# Mutating a nanobody against region 4 of sigma-70

The target was region 4 of sigma-70 from Paludibacter jiangxiensis: MLQKHPKAMETTKRKSKKKAVIQRNTYTADQRAKARRYYLMGLNLQEISILLDNAPVRTIEKWQIKEQWAALREIEPIKARALSLQAAGKSYTEIAETLSINRTTVWRYLKQAKSTDKM

The starting binder was a 118-residue nanobody: EVQLVESGGGLVQPGGSLRLSCAASDYTFSIDLAGWYRQAPGKGREFVAAISSSGRTFYADSVKGRFTISRDNSKNTVYLQMNSLRAEDTAVYYCAADIEGYSEGFYWGQGTQVTVSS

This is the structural model for those sequences.
């Protein structure tokens, strides 16, 4: 019984020097900001990876942890809901009761949401 | 200014169907990722479905096989086909979208009520 492994060492040529560090600038600030928005829209890290051309999930996880996107996800949806309720004519008090947050927080969220309104 | 307008909500019996639409008010903007979210009274807003600019779709487990998200880029419109509706699908449904070229945040619609009741 003869077992011979082919000598295919030439096909495993060493990767160029740039391969080991090609990821330094792979993800621009704009791409990271897009990933953050996708996360806030409810996508998980694997789904974000797919939309960023299979960016490594661990890289996205590092961004999520460093910038604390989970905490932002809690706050950002509440701001959007507060703005929608205000547009429907609800008072600050009614918004606070609906969202289970205090009125001062509602005021702050509505001010913050309006300050990010198109520039 | 960009506004997202939802339509198609209403009252429907269990097992019924509804089709929601979300249209951008300004056709000069291109929608990137768009999604549907829902909020029942006294509960937090939950993710329902999303669709990328290339048509890739993502669904919450609770709606897989019953809901279908789609988009028509020529109309800047996103759809949610809801089949086999259940009482627990009762909620205000919100559309949200990320707009190409804008980095400050995604946009939300005002919501459309869906009520599933006998």
């Amino acid at each position: 019984m003869l077992q011979k492994h082919p000598k295919a060492m030439e096909t495993t040529k060493r990767k160029s020097k740039k391969k080991a560090v090609i990821q330094r600038n792979t993800y621009t600030a704009d791409q990271r900001a897009k990933a953050r928005r996708y996360y806030l829209m409810g996508l998980n890290l694997q789904e974000i990876s797919i939309l960023l051309d299979n960016a490594p999930v661990r890289t996205i996880e590092k961004w999520q942890i460093k910038e604390q996107w989970a905490a932002l996800r809690e706050i950002e949806p509440i701001k959007a809901r507060a703005l929608s309720l205000q547009a429907a004519g609800k008072s600050y008090t009614e918004i606070a009761e609906t969202l289970s947050i205090n009125r001062t927080t509602v005021w702050r969220y509505l001010k913050q949401a309006k300050s990010t309104d198109k520039m | 200014e960009v506004q997202l307008v939802e339509s198609g909500g209403g009252l429907v019996q269990p097992g019924g169907s509804l089709r929601l639409s979300c249209a951008a008010s300004d056709y000069t903007f291109s929608i990137d990722l768009a999604g549907w979210y829902r909020q029942a009274p006294g509960k937090g807003r939950e993710f329902v479905a999303a669709i990328s600019s290339s048509g890739r779709t993502f669904y919450a487990d609770s709606v897989k096989g019953r809901f279908t998200i789609s988009r028509d880029n020529s109309k800047n419109t996103v759809y949610l086909q809801m089949n086999s509706l259940r009482a627990e699908d009762t909620a205000v449904y919100y559309c949200a979208a990320d707009i190409e070229g804008y980095s400050e945040g995604f946009y939300w619609g005002q919501g459309t009520q869906v009520t599933v009741s006998s």

The site was mostly helical. Target Arg37, Tyr38, Leu40 and Met41 faced the binder's CDR1 and CDR3, target Leu43, Glu47, Ile50 and Leu51 faced CDR2, and target Ala80 and Arg81 met the framework. All structures and binding effects here, however plausible, are predictions rather than measurements. Every mutation was in the binder, and numbering runs sequentially along each chain, not by an antibody scheme.

## The CDR loops around target Met41 and Leu43

The first mutant combined Ser52 to Asp with Phe58 to Trp, and predicted binding was far weaker. In CDR2, Ser52 had rested against target Leu51, and Phe58 against target Leu43, Glu47 and Leu51. The mutant had no reliable pose. A charge beside leucine or an oversized ring could have been responsible.

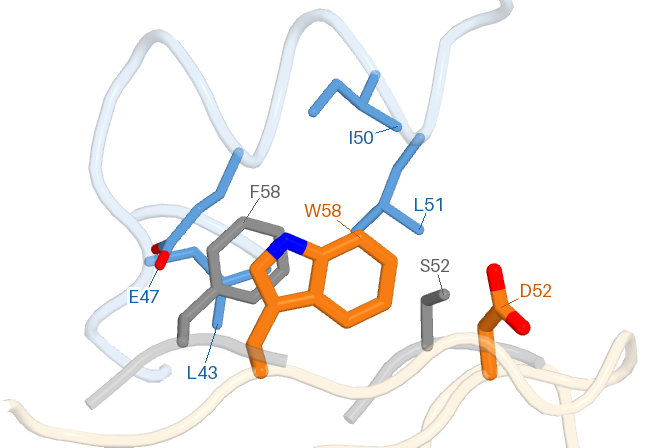
Ser52 to Asp and Phe58 to Trp near target Leu43, Glu47, Ile50 and Leu51, with old side chains gray, new ones orange and target residues blue. In every panel, a dashed line is a polar contact in that particular model; some don't hold up in repeat predictions, and the text doesn't count them.

Ser103 to Thr with Glu104 to Arg, both in CDR3, left predicted binding about the same. Position 103 only grazed target Arg37 either way. Arg104 reached target Leu83, while binder Arg45 lost its contact with the like-charged target Arg81. The starting design stayed.

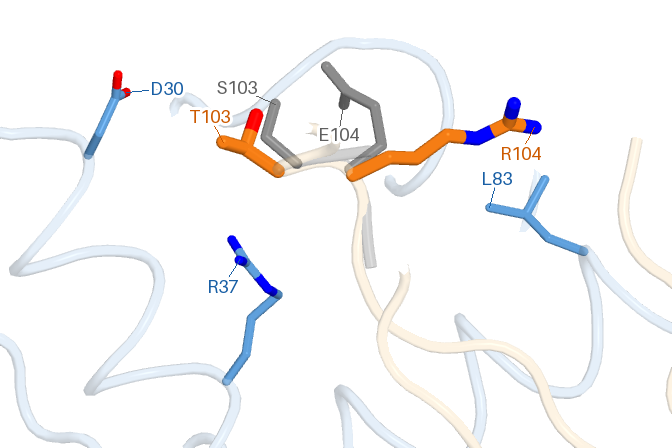
Ser103 to Thr and Glu104 to Arg near target Arg37 and Leu83, with the old binder laid onto the new pose.

Leu33 to Phe in CDR1 with Gly105 to Gln in CDR3 was computed to be roughly neutral. Phe33 kept leucine's contacts with target Tyr38, Met41 and Leu43 and added Leu51, while Gln105 hydrogen-bonded to target Asp117. However, the pose shifted and binder Asp32 lost target Tyr38, perhaps cancelling those gains.

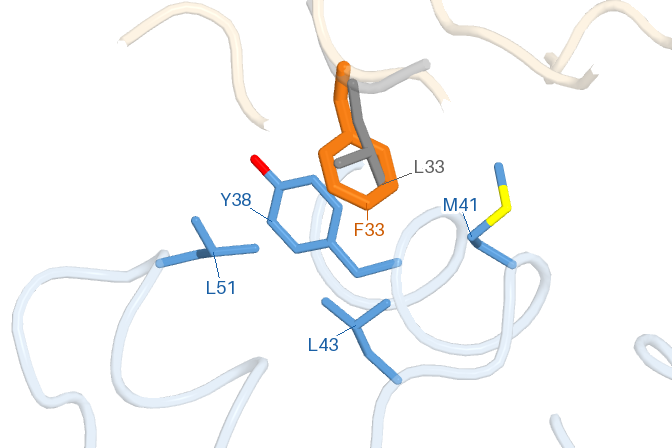
Leu33 to Phe among target Tyr38, Met41, Leu43 and Leu51.

Ala34 to Ser with Ala50 to Pro was about level with the start by the score. Position 34 still only brushed target Met41. Pro50 in CDR2 settled against target Leu43 and framework Phe47 gained target Met41, but this extra nonpolar contact brought no clear benefit.

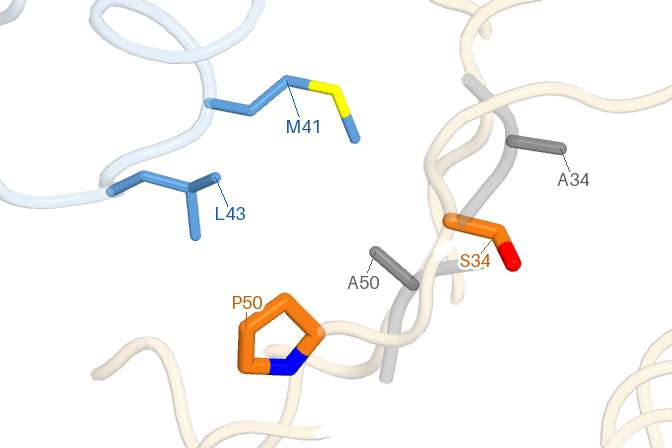
Ala34 to Ser and Ala50 to Pro beside target Met41 and Leu43.

Leu33 to Asp with Phe58 to Leu gave weaker predicted binding. The binder took a different pose, in which Leu58 retained phenylalanine's three partners. Asp33 formed a salt bridge with target Lys34 and a hydrogen bond to target Tyr38, but abandoned target Met41 and Leu43. Polar bonds may have been a poor exchange for covering those greasy side chains. The start remained the best design so far.

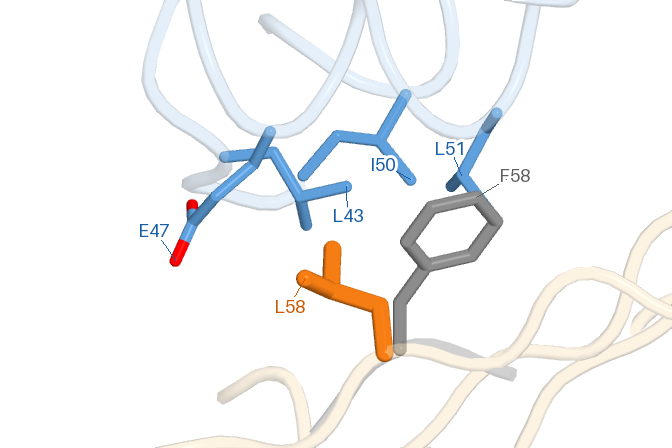
Phe58 to Leu near target Leu43, Glu47, Ile50 and Leu51, with the old binder laid onto the new pose.

## Binder positions 106 and 32 along the target's Lys34 to Met41 helix

Glu104 to Arg with Phe106 to Trp was computed to be favorable and became the best design so far. Phe106 in CDR3 had touched only target Leu40 and Met41. The larger indole also reached target Arg37, Glu76, Pro77 and Ala80, bridging two helices. Binder Arg45 left target Arg81 and hydrogen-bonded to the backbone of target Arg73. Arg104 made no lasting contact, so tryptophan seemed the likelier contributor, although it was not tested alone.

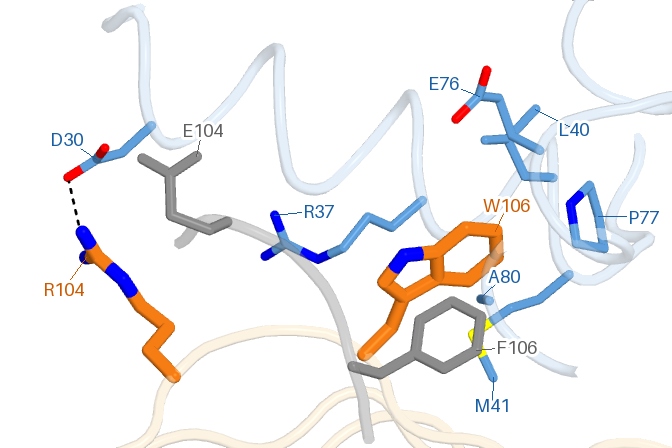
Phe106 to Trp and Glu104 to Arg, with target Arg37, Leu40, Met41, Glu76, Pro77 and Ala80.

On that new background, Asp32 to Ile with Arg104 to Gln was far inferior by the score. Asp32 in CDR1 had by then a salt bridge to target Lys34 as well as a hydrogen bond to target Tyr38, whereas Ile32 hardly reached the tyrosine. Neither residue at 104 held the target. A branched, nonpolar side chain may have suited this polar edge badly.

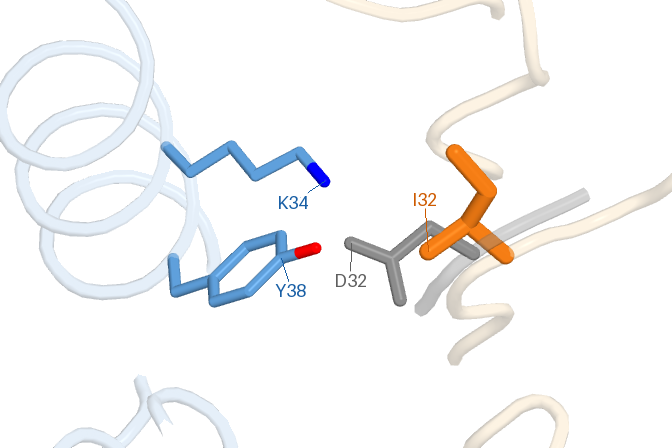
Asp32 to Ile beside target Lys34 and Tyr38.

Predicted binding also became much weaker with Asp32 to Glu and Trp106 to Phe. The longer acid kept the salt bridge to target Lys34 but lost target Tyr38. Phe106 retreated to target Leu40 and Met41, so the contact spanning two helices was gone. Either loss could have mattered.

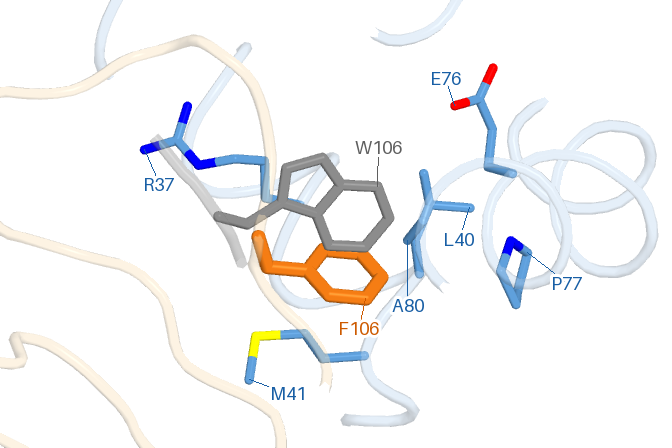
Trp106 to Phe with target Arg37, Leu40, Met41, Glu76, Pro77 and Ala80.

Ala96 to Trp with Trp106 to Val, both in CDR3, was computed to be strongly unfavorable. Alanine had just grazed target Met41, and Trp96 lay against both Met41 and Leu43, but Val106 retained only target Arg37 and Met41. The pose shifted, and framework Tyr37 lost its hydrogen bond to the target Met41 backbone. Bulk at 96 apparently could not replace bulk at 106.

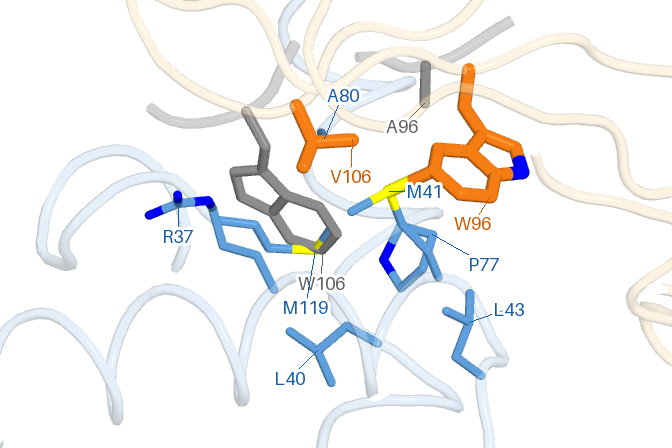
Ala96 to Trp and Trp106 to Val around target Arg37, Leu40, Met41 and Leu43.

Asp32 to Asn with Tyr102 to Leu produced stronger predicted binding, and both mutations were carried forward. Asn32 only skimmed target Lys34 and Tyr38, so aspartate's salt bridge was evidently dispensable. Position 102 in CDR3 had no persistent contact before or after. Elsewhere, binder Gln3 gained target Ala88, and binder Asp98 moved its packing from target Arg37 to Tyr38. The mutated residues' own contacts did not explain the gain.

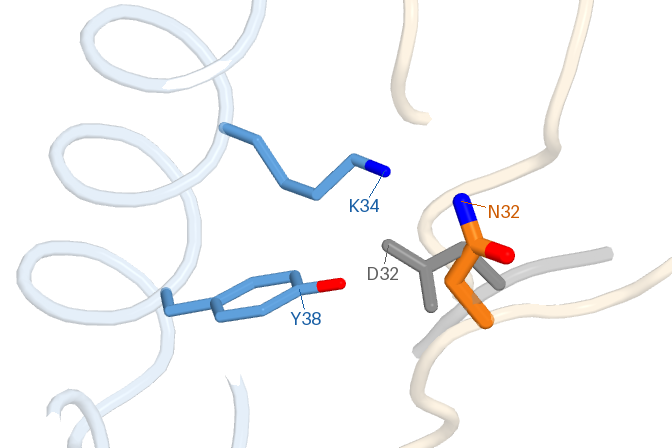
Asp32 to Asn beside target Lys34 and Tyr38.

## Binder Phe58 and the CDR3 contacts

Phe58 to Leu with Asp98 to Asn was far inferior to this design by the score. No dependable pose emerged. The pair removed both the aromatic ring over target Leu43 and Leu51 and the CDR3 charge that had formed a salt bridge with target Arg37, and their effects could not be separated.

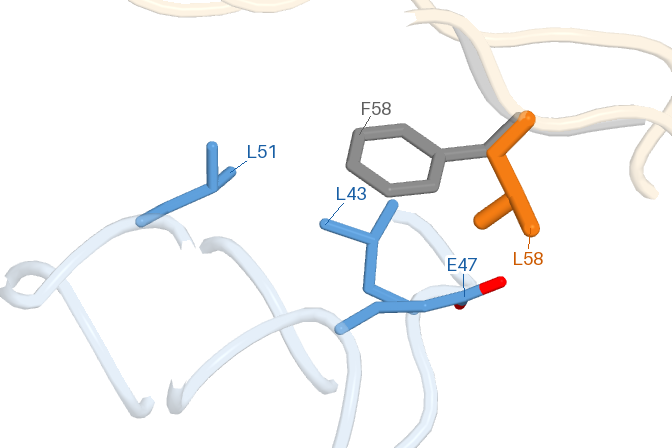
Phe58 to Leu near target Leu43, Glu47 and Leu51, with the mutant laid onto the earlier design's pose.

Arg104 to Pro with Gly105 to Tyr was computed to be unfavorable. In the best design so far, Arg104 lay against target Leu83 and hydrogen-bonded to target Ser84, while Pro104 met target Thr116 and Asp117 instead. Tyr105 went well beyond glycine's reach, hydrogen-bonding to target Glu76 and touching Lys79, Ala80, Leu83, Ala113 and Thr116. Yet binder Gln3, Arg45 and Ser52 all lost contacts. Stiffening the loop may have seated the rest of the binder less well.

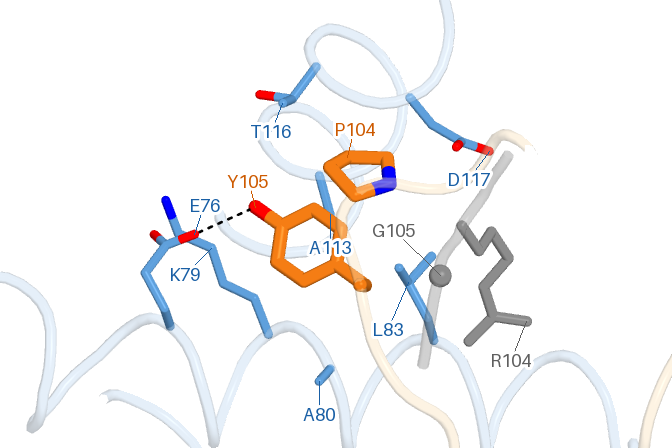
Arg104 to Pro and Gly105 to Tyr near target Glu76, Ala80, Leu83, Thr116 and Asp117, with the old binder laid onto the new pose.

With Asn32 to Leu and Phe58 to Leu, predicted binding was much weaker, and the binder could not be placed with confidence. A nonpolar residue replaced the amide near target Lys34, and the ring over target Leu43 and Leu51 was gone. Every mutant carrying Leu58 had fared worse, though always alongside a second mutation.

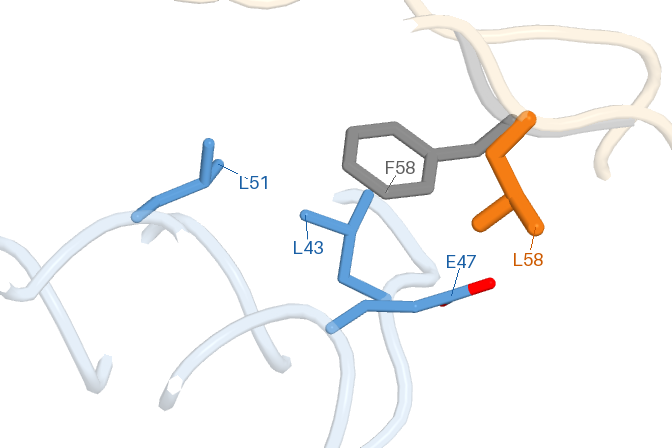
Phe58 to Leu beside target Leu43, Glu47 and Leu51, with the mutant laid onto the earlier design's pose.

## Binder position 106 and its partners across the site

Asn32 to Asp with Trp106 to Phe restored two starting residues and was computed to be very unfavorable. Asp32 regained its hydrogen bond to target Tyr38. Phe106 held target Leu40, Met41 and Pro77 but lost Arg37, Glu76 and Ala80, and binder Arg45 lost its bond to the target Arg73 backbone. This again suggested that the smaller ring underfilled the space.

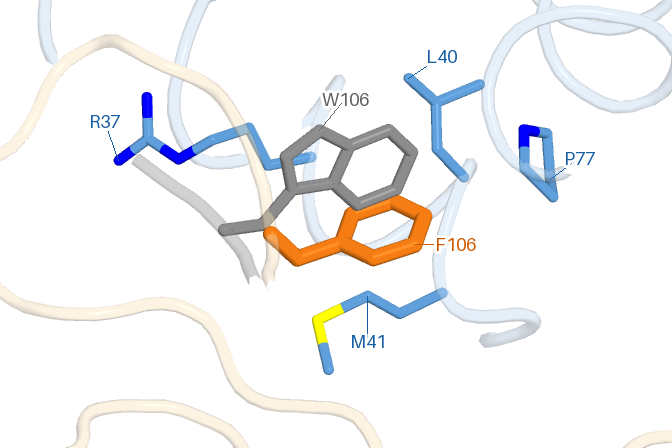
Trp106 to Phe with target Arg37, Leu40, Met41 and Pro77, with the old binder laid onto the new pose.

Leu33 to Asp with Trp106 to Phe was far inferior by the score and yielded no trustworthy pose. Leu33 and Trp106 had both covered target Met41, so charging one and shrinking the other plausibly undermined the same hydrophobic center.

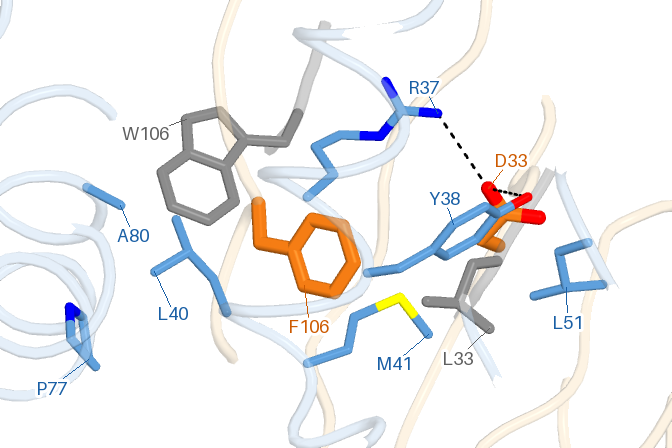
Leu33 to Asp and Trp106 to Phe around target Arg37, Tyr38, Leu40 and Met41.

Phe58 to Tyr with Trp106 to Phe likewise gave far weaker predicted binding. The pose was too uncertain to show how the added hydroxyl sat near target Leu43, Glu47 and Leu51. Since Phe106 had already accompanied several large drops, this said little about Tyr58 itself.

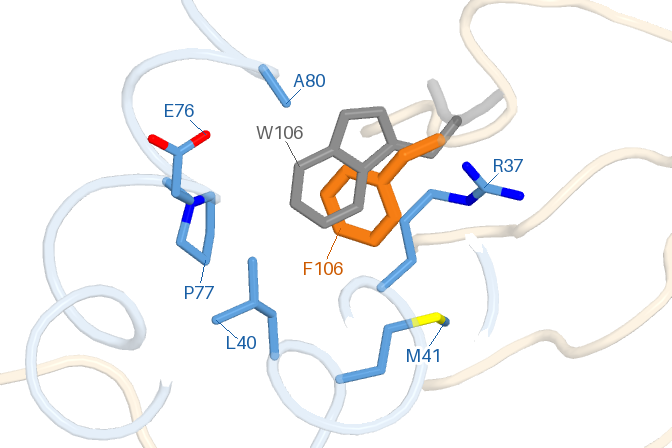
Trp106 to Phe beside target Arg37, Leu40, Met41, Glu76, Pro77 and Ala80.

Ala96 to Ile with Trp106 to Arg was computed to be highly unfavorable. Ile96 made fuller contact with target Met41, but Arg106 kept none of tryptophan's partners and the pose shifted. A flexible positive side chain was probably a poor match for a largely nonpolar patch bordered by target Arg37.

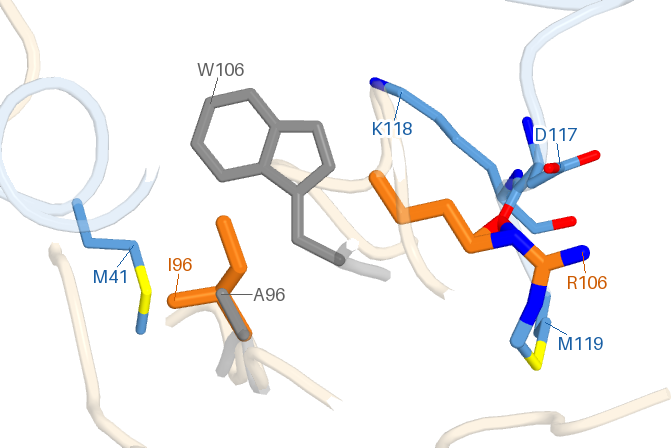
Ala96 to Ile and Trp106 to Arg with target Met41, Asp117, Lys118 and Met119, with the old binder laid onto the new pose.

## The edges at target Leu51 and Ser84

Ser52 to Gly with Tyr107 to Asn was superior by the score and became the best design so far. Gly52 made only slight contact with target Leu51, which binder Leu33 now reached. In CDR3, Tyr107 had merely brushed target Ser84, whereas Asn107 hydrogen-bonded to it. The backbones of binder Gly109 and Gln110 gained hydrogen bonds to target Arg81, although Trp106 let go of target Glu76 and Pro77. The two smaller side chains may have allowed a closer fit.

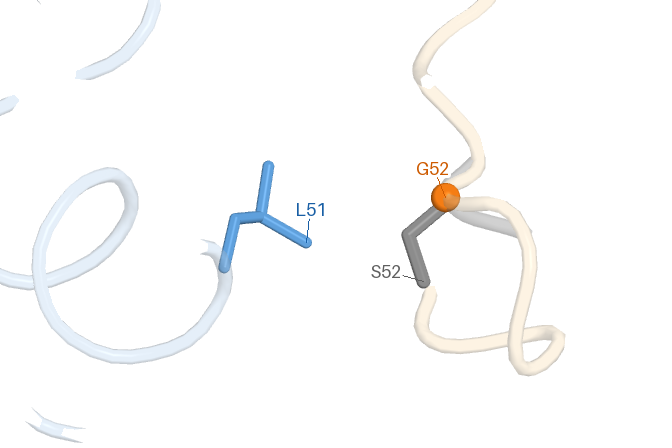
Ser52 to Gly beside target Leu51.

## The whole interface

That mutant was the best overall, with a confidently modelled interface and far stronger predicted binding than the start. It carried Asp32 to Asn, Ser52 to Gly, Tyr102 to Leu, Glu104 to Arg, Phe106 to Trp and Tyr107 to Asn.

Its sequence was: EVQLVESGGGLVQPGGSLRLSCAASDYTFSINLAGWYRQAPGKGREFVAAIGSSGRTFYADSVKGRFTISRDNSKNTVYLQMNSLRAEDTAVYYCAADIEGLSRGWNWGQGTQVTVSS

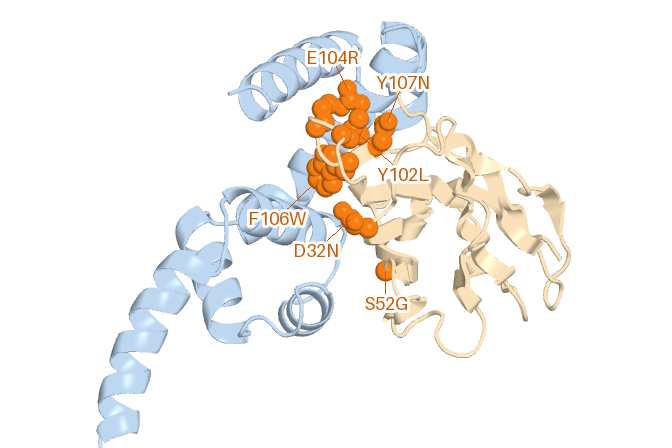
The final complex, with the target pale blue, the binder pale orange and side chains that differ from the start as orange spheres.

The predictions favored a hydrophobic center built around target Met41 and Leu43. On the binder, that meant tryptophan at 106 spanning target Arg37, Leu40, Met41 and Ala80, a nonpolar residue such as leucine at 33, and phenylalanine at 58. Framework Tyr37, Phe47 and Trp108 completed it.

Around that center, the predictions favored polar partners. Binder Asp98 and Glu100 formed salt bridges with target Arg37 and Lys34, Asn107 bonded to target Ser84, and the backbone at 109 and 110 engaged target Arg81. The best design also had a small neutral amide at 32 and glycine at 52.

Mutations came in pairs, so individual blame remained uncertain. The clearest thing to avoid was replacing Trp106, followed by aspartate at 33, leucine at 58, greasy residues at 32 and bulk at 96. Extra contacts at one position did not improve predicted binding when the rest of the interface gave way.